# Reading an antibody interface with phosphoribosylpyrophosphate synthetase

The target was a Bacteroidota protein annotated as phosphoribosylpyrophosphate synthetase, and the sequence may represent just one domain. The site spanned strands, loops and parts of helices, with acidic residues, lysines and a hydrophobic patch. All structures here were computed, and every change in binding reflects a prediction about the interface rather than a measurement.

Target sequence: MSNEYAKNERDNIEKYQAKGYTSNFSVVDGKLVDVEEKTKYTPQQVFVVEEHRYEGMSNPSDMSILYVIKTEDNNKGTALIGYGPTGNLNAAEFFKDIPKENYNN

Starting antibody Fv: VH: QVQLVQSGAEVKKPGASVKVSCKASGYTLTKQAINWVRQAPGQGLEWMGDIGRHDDNIQYDKKFQGRVTMTRDTSISTAYMELSRLRSDDTAVYYCARVLPLTEDNTYKEVWGQGTTVTVSS VL: DIQMTQSPSFLSASVGDRVTITCRASQGIIRLLAWYQQKPEKAPKRLIYAASRLQSGVPSRFSGSGSGTEFTLTISSLQPEDFATYYCQQKFGDPTTFGQGTKLEIK

In silico complex, binder last:
């Protein structure tokens, strides 16, 4: 059996890439970084257009979130962030620090 | 200081094409998205499309789909917008705009070209 | 497409007045909204981005507010140089779209 959650993650990444969300973001040293262009963003400069949550099949606390992002300088892309027992606390803190008004609720 | 300098005014007949250039004057540190906006006489601003940070990341308004081509030549810091099969309602001022990389104050400046008047008349 | 509706389309006011221009989006756009000022025969100038952040060099009498679908631009004490046409632009959707504009005239 294929991993349905991994397939759904890949499908959503490709869906948003087709809509022009082609940049890849990661969190490094408290900043969101465009991994290809090396542009760095503070939480205030980041807008979350969509979130897609994925849970591990055997352990729901092995969650990940695909963040669909626009930045103040019109960069568009995604960040896939893992939230497990050993999750990336720096990434979690970054996304927690994004102003609530920058989230699409 | 960076300026966007656009090509000069054009007079075209219906059915022709126009290619407007937009050259960054000065120094560019990073690749940035370039937006194209037009304004018909006495009318509001109309977004036409952009070419994103990656050269293959191009978005057009559906109104122009099939008639517009946006390109960039980073070796000469110049962006282009070509509009084909011109008609009289394409008469407008065409602007390019981009966001500049910013300094330590964490603000991004948006710079507009001076505009290129395209007149389409029979 | 996301439609942006500005109101009013025309505004007549005197120097020293407080004026407010409203922009409504046809769907939620978070705070991905910019305000522009345009004078005759000039390119637009961005005043405000992210709904409320003032562009460097823009006088503090300009302010923006709003989130979701309703946004306002306020000029707290109108100056002679503020008579212009004002546009909002949403930067959330694809395509991005402008409001139809508000012309601010001397009363």
């Amino acid at each position: 059996m294929s991993n349905e959650y991994a397939k759904n993650e890949r499908d959503n990444i490709e869906k948003y890439q087709a809509k022009g969300y082609t940049s890849n973001f990661s969190v490094v040293d408290g900043k969101l970084v465009d991994v290809e262009e090396k542009t760095k963003y503070t939480p205030q400069q980041v807008f979350v257009v969509e979130e897609h949550r994925y849970e591990g099949m055997s352990n729901p606390s092995d969650m990940s979130i695909l963040y669909v992002i626009k930045t103040e300088d019109n960069n568009k892309g995604t960040a896939l962030i893992g939230y497990g027992p050993t999750g990336n606390l720096n990434a979690a803190e970054f996304f927690k620090d994004i102003p609530k008004e920058n989230y699409n609720n | 200081q960076v300026q966007l300098v656009q090509s000069g005014a054009e007079v075209k007949k219906p059915g022709a094409s126009v290619k407007v250039s937009c050259k960054a004057s000065g120094y560019t540190l990073t690749k940035q998205a370039i937006n194209w906006v037009r304004q018909a006489p006495g009318q509001g601003l109309e977004w036409m499309g952009d070419i994103g940070r990656h050269d293959d990341n191009i978005q057009y308004d559906k109104k122009f789909q099939g008639r517009v081509t946006m390109t960039r030549d980073t070796s000469i810091s110049t962006a282009y917008m070509e509009l084909s099969r011109l008609r009289s309602d394409d008469t407008a001022v065409y602007y390019c705009a981009r966001v500049l990389p910013l300094t330590e104050d964490n603000t991004y400046k948006e710079v507009w070209g001076q505009g290129t008047t395209v007149t389409v008349s029979s | 497409d996301i439609q942006m509706t500005q109101s009013p389309s025309f505004l007549s006011a005197s120097v020293g007045d407080r004026v407010t221009i409203t922009c409504r989006a046809s769907q939620g756009i978070i705070r991905l909204l910019a305000w522009y000022q345009q004078k005759p025969e000039k390119a637009p100038k961005r005043l405000i981005y992210a709904a409320s952040r003032l562009q460097s060099g823009v006088p503090s009498r300009f302010s923006g507010s709003g989130s979701g679908t309703e946004f306002t631009l306020t000029i707290s004490s109108l100056q002679p140089e503020d008579f212009a046409t004002y546009y909002c632009q949403q930067k959330f959707g694809d395509p991005t779209t402008f409001g139809q504009g508000t012309k601010l005239e001397i009363k």

Numbering runs sequentially along each chain. Binder residues carry the prefix VH or VL, and all others belong to the target. At the start, VH R53 formed a salt bridge with target D73, VL R53 with E72, and VL D94 with K76, while VL L32 and VL F92 covered F47 and V49, respectively. Each variant was compared with the reference, meaning the best design so far.

## 1. VH H54Q

VH H54, in CDR-H2, only grazed target T22, S23 and E36. Swapping it for glutamine was predicted to be neutral for binding, and the starting design remained the reference. Glutamine still brushed T22 and E36, which suggested that neither polar side chain contributed much.

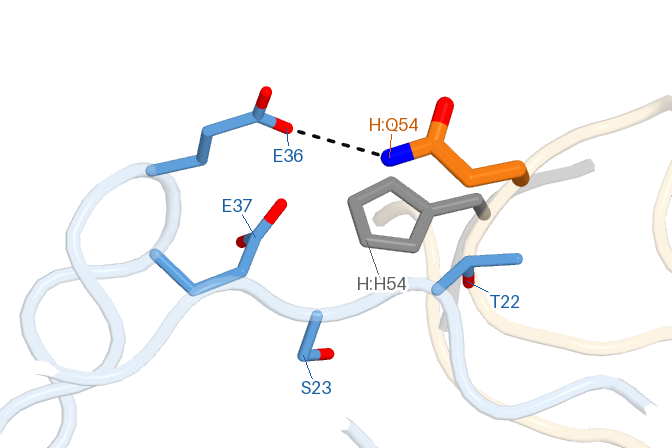
VH H54Q near target T22, S23, E36 and E37, with the old side chain gray, the new one orange and target residues blue. In every panel, a dashed line is a polar contact in that particular model; the text counts only contacts that most of the models share.

## 2. VL R31Y

VL R31, in CDR-L1, lay against target F47 and E101 and hydrogen-bonded to N102. When it became tyrosine, predicted affinity fell sharply, and the swap was dropped. The complex could not be modelled reliably, so there were no trustworthy new contacts to explain the loss.

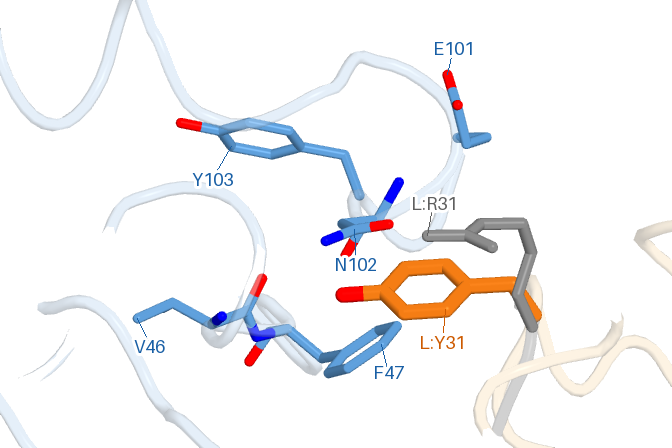
VL R31Y, laid onto the earlier design's pose, near target F47, E101 and N102.

## 3. VH Q32R

VH Q32, in CDR-H1, made only faint contact with target D73. In the arginine variant, predicted recognition of the target was better, and this design became the reference.

VH R32 formed salt bridges with target E37 and D73, hydrogen-bonded to Y41 and the D73 backbone, and rested against N75. Nearby, VH R53 and VH P101 gained contacts with E37, although VH N57 lost G20. The likely advantage was arginine's long reach and positive guanidinium group, which can engage several oxygen atoms at once.

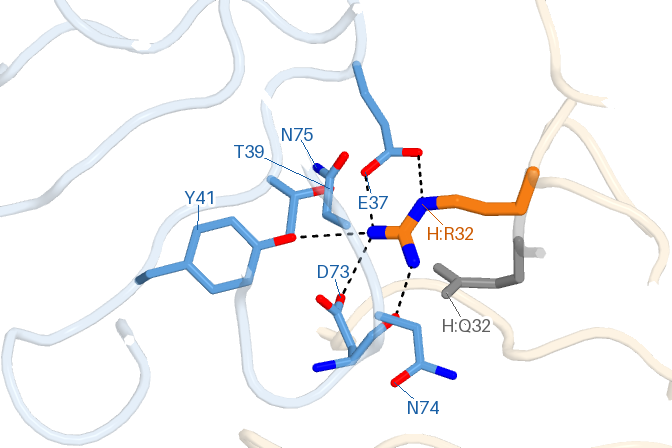
VH Q32R with target E37, Y41, D73 and N75.

## 4. VH R32Y

Tyrosine next replaced VH R32, which had linked target E37, Y41 and D73. The variant behaved as a severely compromised binder in the prediction and was discarded. Tyrosine merely skimmed T39, and VH L102 lost its contacts with Y41 and D73. A neutral ring apparently could not serve this acidic patch.

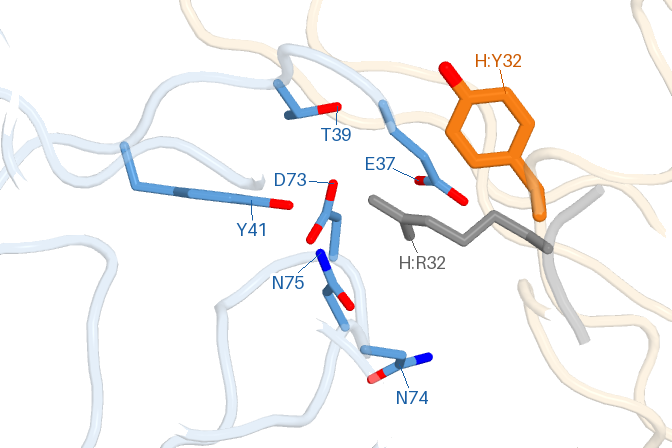
VH R32Y with target E37, T39, Y41 and D73.

## 5. VL L32V

VL L32, in CDR-L1, sat against target F47 and K70. The swap to valine counted as a predicted loser for binding and was not kept. Valine retained F47 but no longer reached K70. VL D94 also lost its bonds to Y21 and K70, and VH R53 its bridge to E37. Leucine's extra length may have helped position the target lysine.

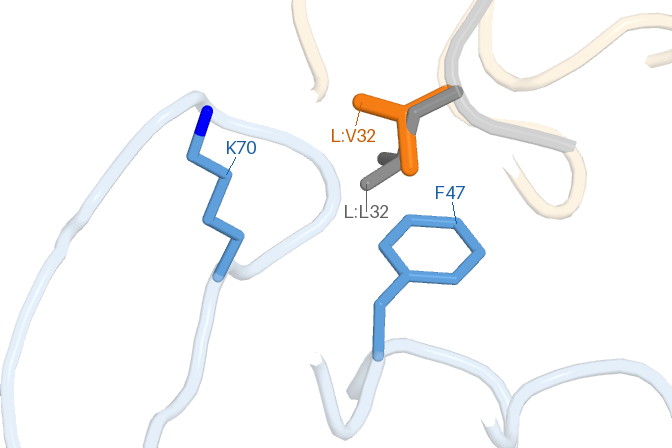
VL L32V beside target F47 and K70.

## 6. VH R32K

Lysine preserved the charge with which VH R32 had engaged target E37 and D73. The swap was unfavorable for predicted binding, so arginine stayed. Both salt bridges survived, but the hydrogen bonds to Y41 and the D73 backbone disappeared, as did the packing against N75. Charge therefore seemed to supply only part of the benefit, with the broad guanidinium group providing the rest.

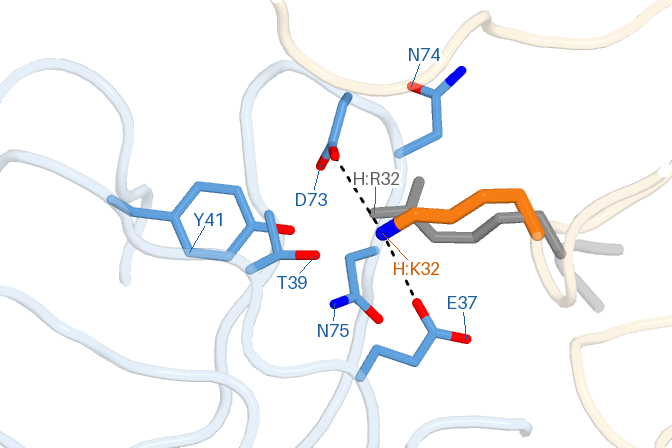
VH R32K with target E37, Y41, D73 and N75.

## 7. VL D94E

VL D94, in CDR-L3, formed salt bridges with target K70 and K76 and a hydrogen bond with Y21. When it was lengthened to glutamate, predicted affinity held steady, and the reference was unchanged. Glutamate lost the hydrogen bond but kept both bridges, suggesting that charge mattered more here than exact length.

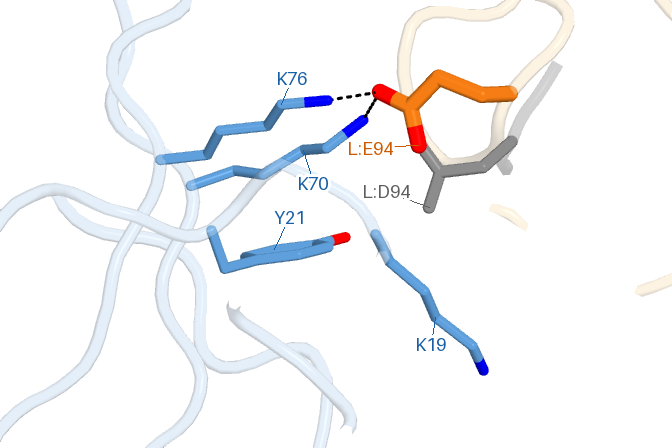
VL D94E near target Y21, K70 and K76.

## 8. VL R31Y

Tyrosine was tried again at VL R31, now in the reference carrying VH Q32R, where the VL arginine touched target F47 and E101. Predicted recognition was much poorer, and the swap was rejected. Tyrosine touched the same residues, so contacts alone did not explain the drop. Loss of positive charge near E101 was one possible cause.

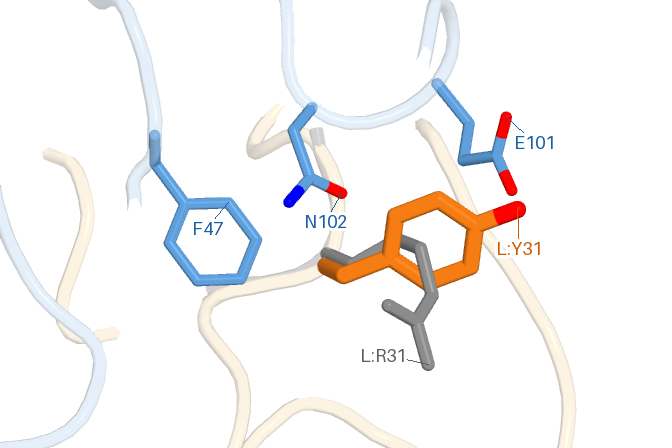
VL R31Y beside target F47, E101 and N102.

## 9. VH Q59Y

VH Q59, in CDR-H2, lightly touched target A18, K19 and G20. The tyrosine variant was modelled as a weaker binder and set aside. The ring found no stable partner, and although VH H54 and VH N57 gained packing against T22, VL D94 lost its bonds to Y21 and K70. The added bulk may have shifted how the antibody sat.

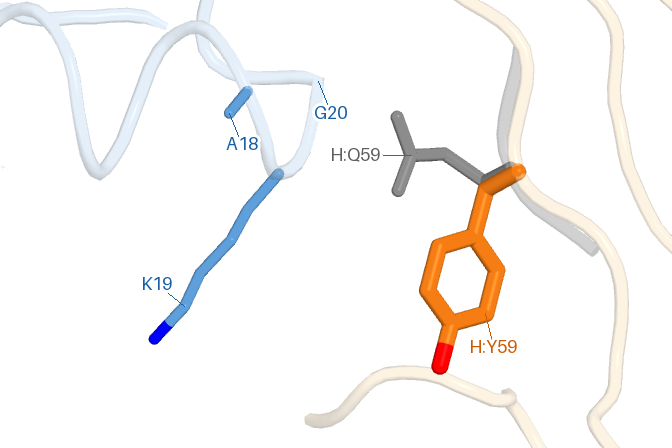
VH Q59Y near target A18, K19 and G20.

## 10. VL D94Y

Tyrosine replaced VL D94, the partner of target Y21, K70 and K76. This swap was a predicted loser for binding by a wide margin, and aspartate was retained. Tyrosine lay against K76 and hydrogen-bonded to it, but both salt bridges were gone. Together with the tolerated glutamate, this pointed to a need for negative charge facing the lysines.

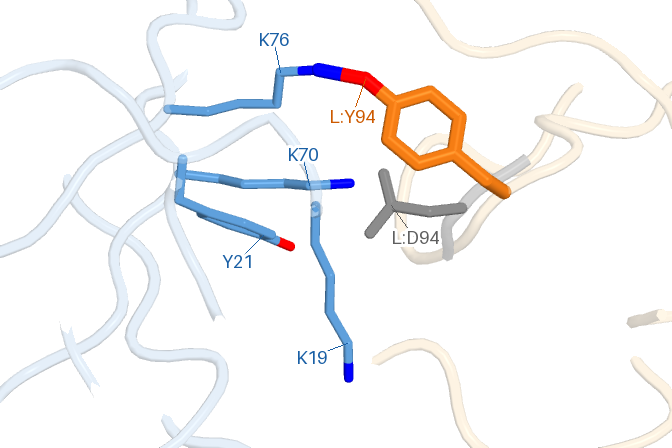
VL D94Y near target Y21, K70 and K76.

## 11. VH V99K

VH V99, in CDR-H3, rested on target D73 and N74. Lysine in its place was neutral for computed binding and was not adopted. It kept the N74 contact but formed no salt bridge with D73, while other contacts showed mixed gains and losses. Simply placing a positive charge near an acid was apparently not enough.

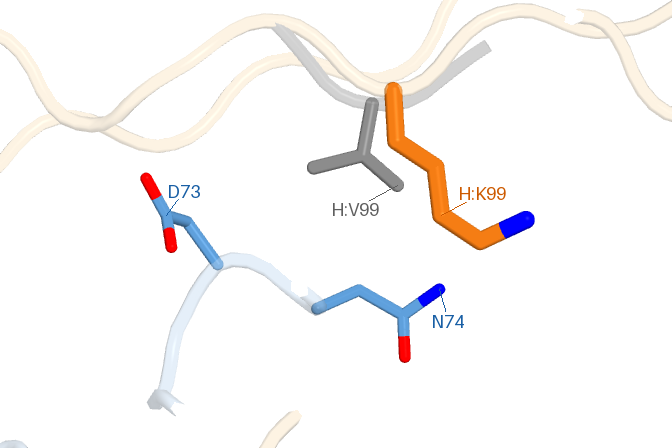
VH V99K beside target D73 and N74.

## 12. VH R32H

Histidine was substituted for VH R32, the side chain bonded to target E37, Y41 and D73. With this modification, expected affinity fell steeply, and the reference stood. Histidine made no lasting target contact, and VH R53 and VH P101 both lost E37. It was probably too short, and too seldom charged, to replace arginine.

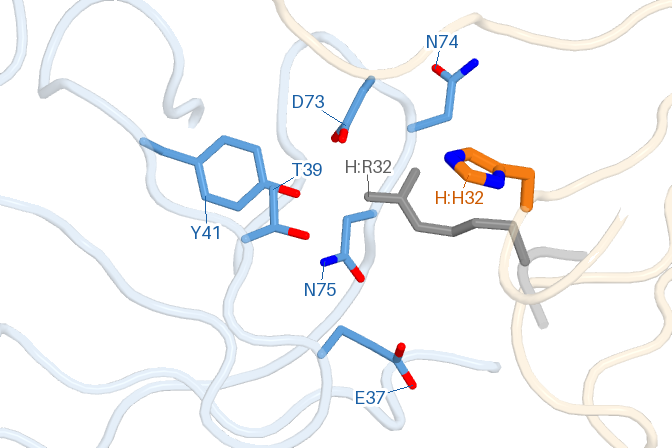
VH R32H with target E37, Y41, D73 and N75.

## 13. VL K91L

VL K91, in CDR-L3, hydrogen-bonded to target K70 through its own backbone. In the leucine variant, predicted recognition was better, and the swap joined VH Q32R in a new reference.

The backbone bond persisted. Elsewhere, VL D94 gained packing against Y21, and VL I30 lost its contact with N102. Leucine itself added no target contact, so the cause was uncertain. Removing a positive charge near K70 may have eased repulsion, or leucine may have steadied the loop.

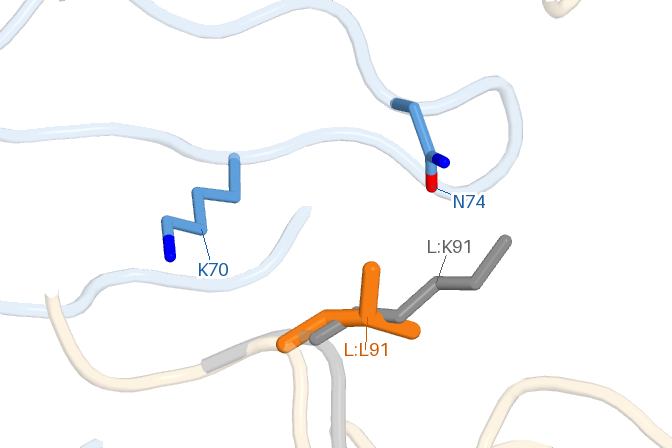
VL K91L near target K70 and N74.

## 14. VH P101K

VH P101, in CDR-H3, leaned on target E37. The lysine variant behaved as a compromised binder in the prediction and was not carried forward. Lysine found no steady partner. VH V99 lost D73 and N74, VH L102 lost Y41, and VH Y108 picked up T39. These changes along the loop suggested that proline's rigidity had supported its fit.

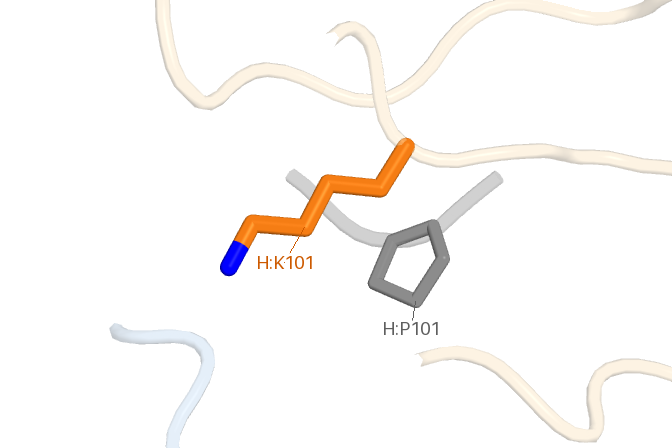
VH P101K, with the old binder laid onto the new pose and no target residue near enough to be drawn.

## 15. VL R31H

In the current reference, VL R31 packed against target E101. Its swap to histidine came out a predicted loser for binding and was dropped. Yet histidine touched F47, E101 and N102, and hydrogen-bonded to N102 and the E101 backbone. These richer contacts did not account for the outcome. As with tyrosine, losing arginine's attraction to E101 may have mattered more.

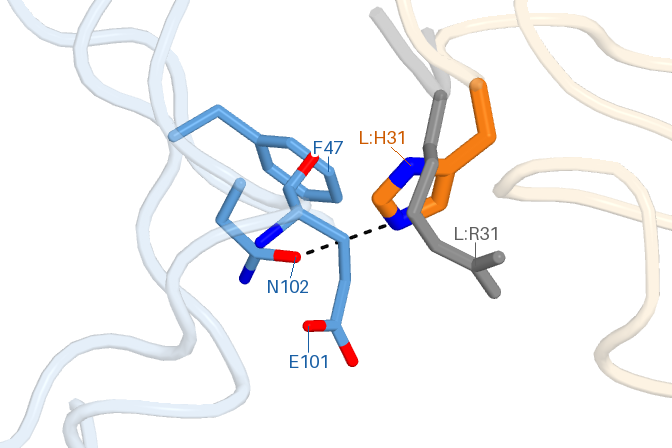
VL R31H beside target F47, E101 and N102.

## 16. VH R32E

Glutamate reversed the charge of VH R32, which had bridged target E37 and D73. The swap was predicted to be strongly unfavorable for binding and was rejected. Glutamate held no stable contact, presumably because those acids repelled it. VH R53 gained D73 but gave up its salt bridges to D34 and E36.

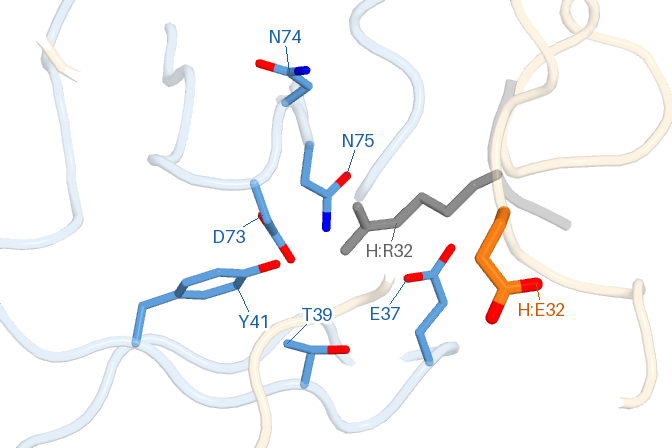
VH R32E with target E37, Y41, D73 and N75.

## 17. VH R53K

VH R53, in CDR-H2, hydrogen-bonded to target S23 and formed salt bridges with D34, E36 and E37. When it became lysine, modelled affinity held steady, and the reference was retained. Lysine kept only the bonds to S23 and D34, so the other bridges seemed dispensable.

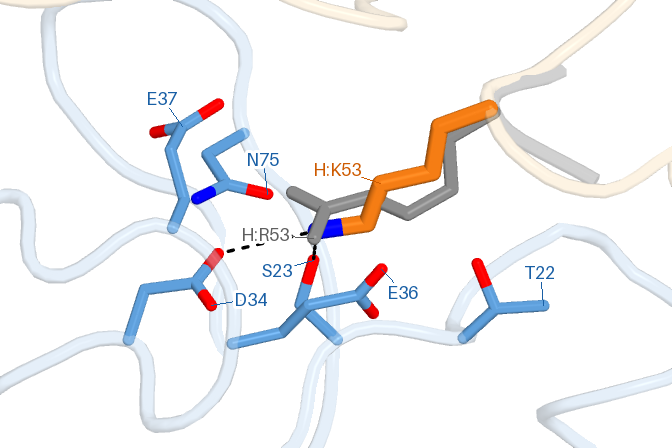
VH R53K with target S23, D34, E36 and E37.

## The final design

The best design was variant 13, which combined VH Q32R + VL K91L and was predicted to bind far better than the starting antibody.

Final sequence: VH: QVQLVQSGAEVKKPGASVKVSCKASGYTLTKRAINWVRQAPGQGLEWMGDIGRHDDNIQYDKKFQGRVTMTRDTSISTAYMELSRLRSDDTAVYYCARVLPLTEDNTYKEVWGQGTTVTVSS VL: DIQMTQSPSFLSASVGDRVTITCRASQGIIRLLAWYQQKPEKAPKRLIYAASRLQSGVPSRFSGSGSGTEFTLTISSLQPEDFATYYCQQLFGDPTTFGQGTKLEIK

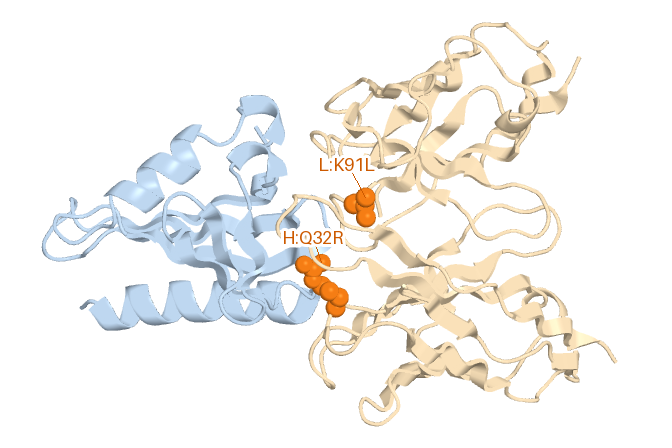
The final complex, with the target pale blue, the binder pale orange and the side chains changed by VH Q32R + VL K91L as orange spheres.

## What this target wants from a binder

The predictions favored well-placed complementary charges. The clearest preference was for arginine at VH 32, facing target E37, Y41 and D73. Lysine was poorer there, and tyrosine, histidine and glutamate much poorer. VL 31 also favored arginine, whereas VH 53 accepted either arginine or lysine. Opposite target K70 and K76, VL 94 did best with an acid, either aspartate or glutamate.

Among uncharged residues, the predictions favored leucine over valine at VL 32, against F47 and K70, and leucine over lysine at VL 91. Proline at VH 101 and glutamine at VH 59 were also worth keeping. VL F92, VL R53, VH L102 and VH Y108 made further contacts, but their preferences went untested.

The swaps to avoid, by these predictions, were those that traded a well-placed charge for a ring, shortened the leucine at VL 32, added a bulky ring at VH 59 or put lysine in place of the CDR-H3 proline.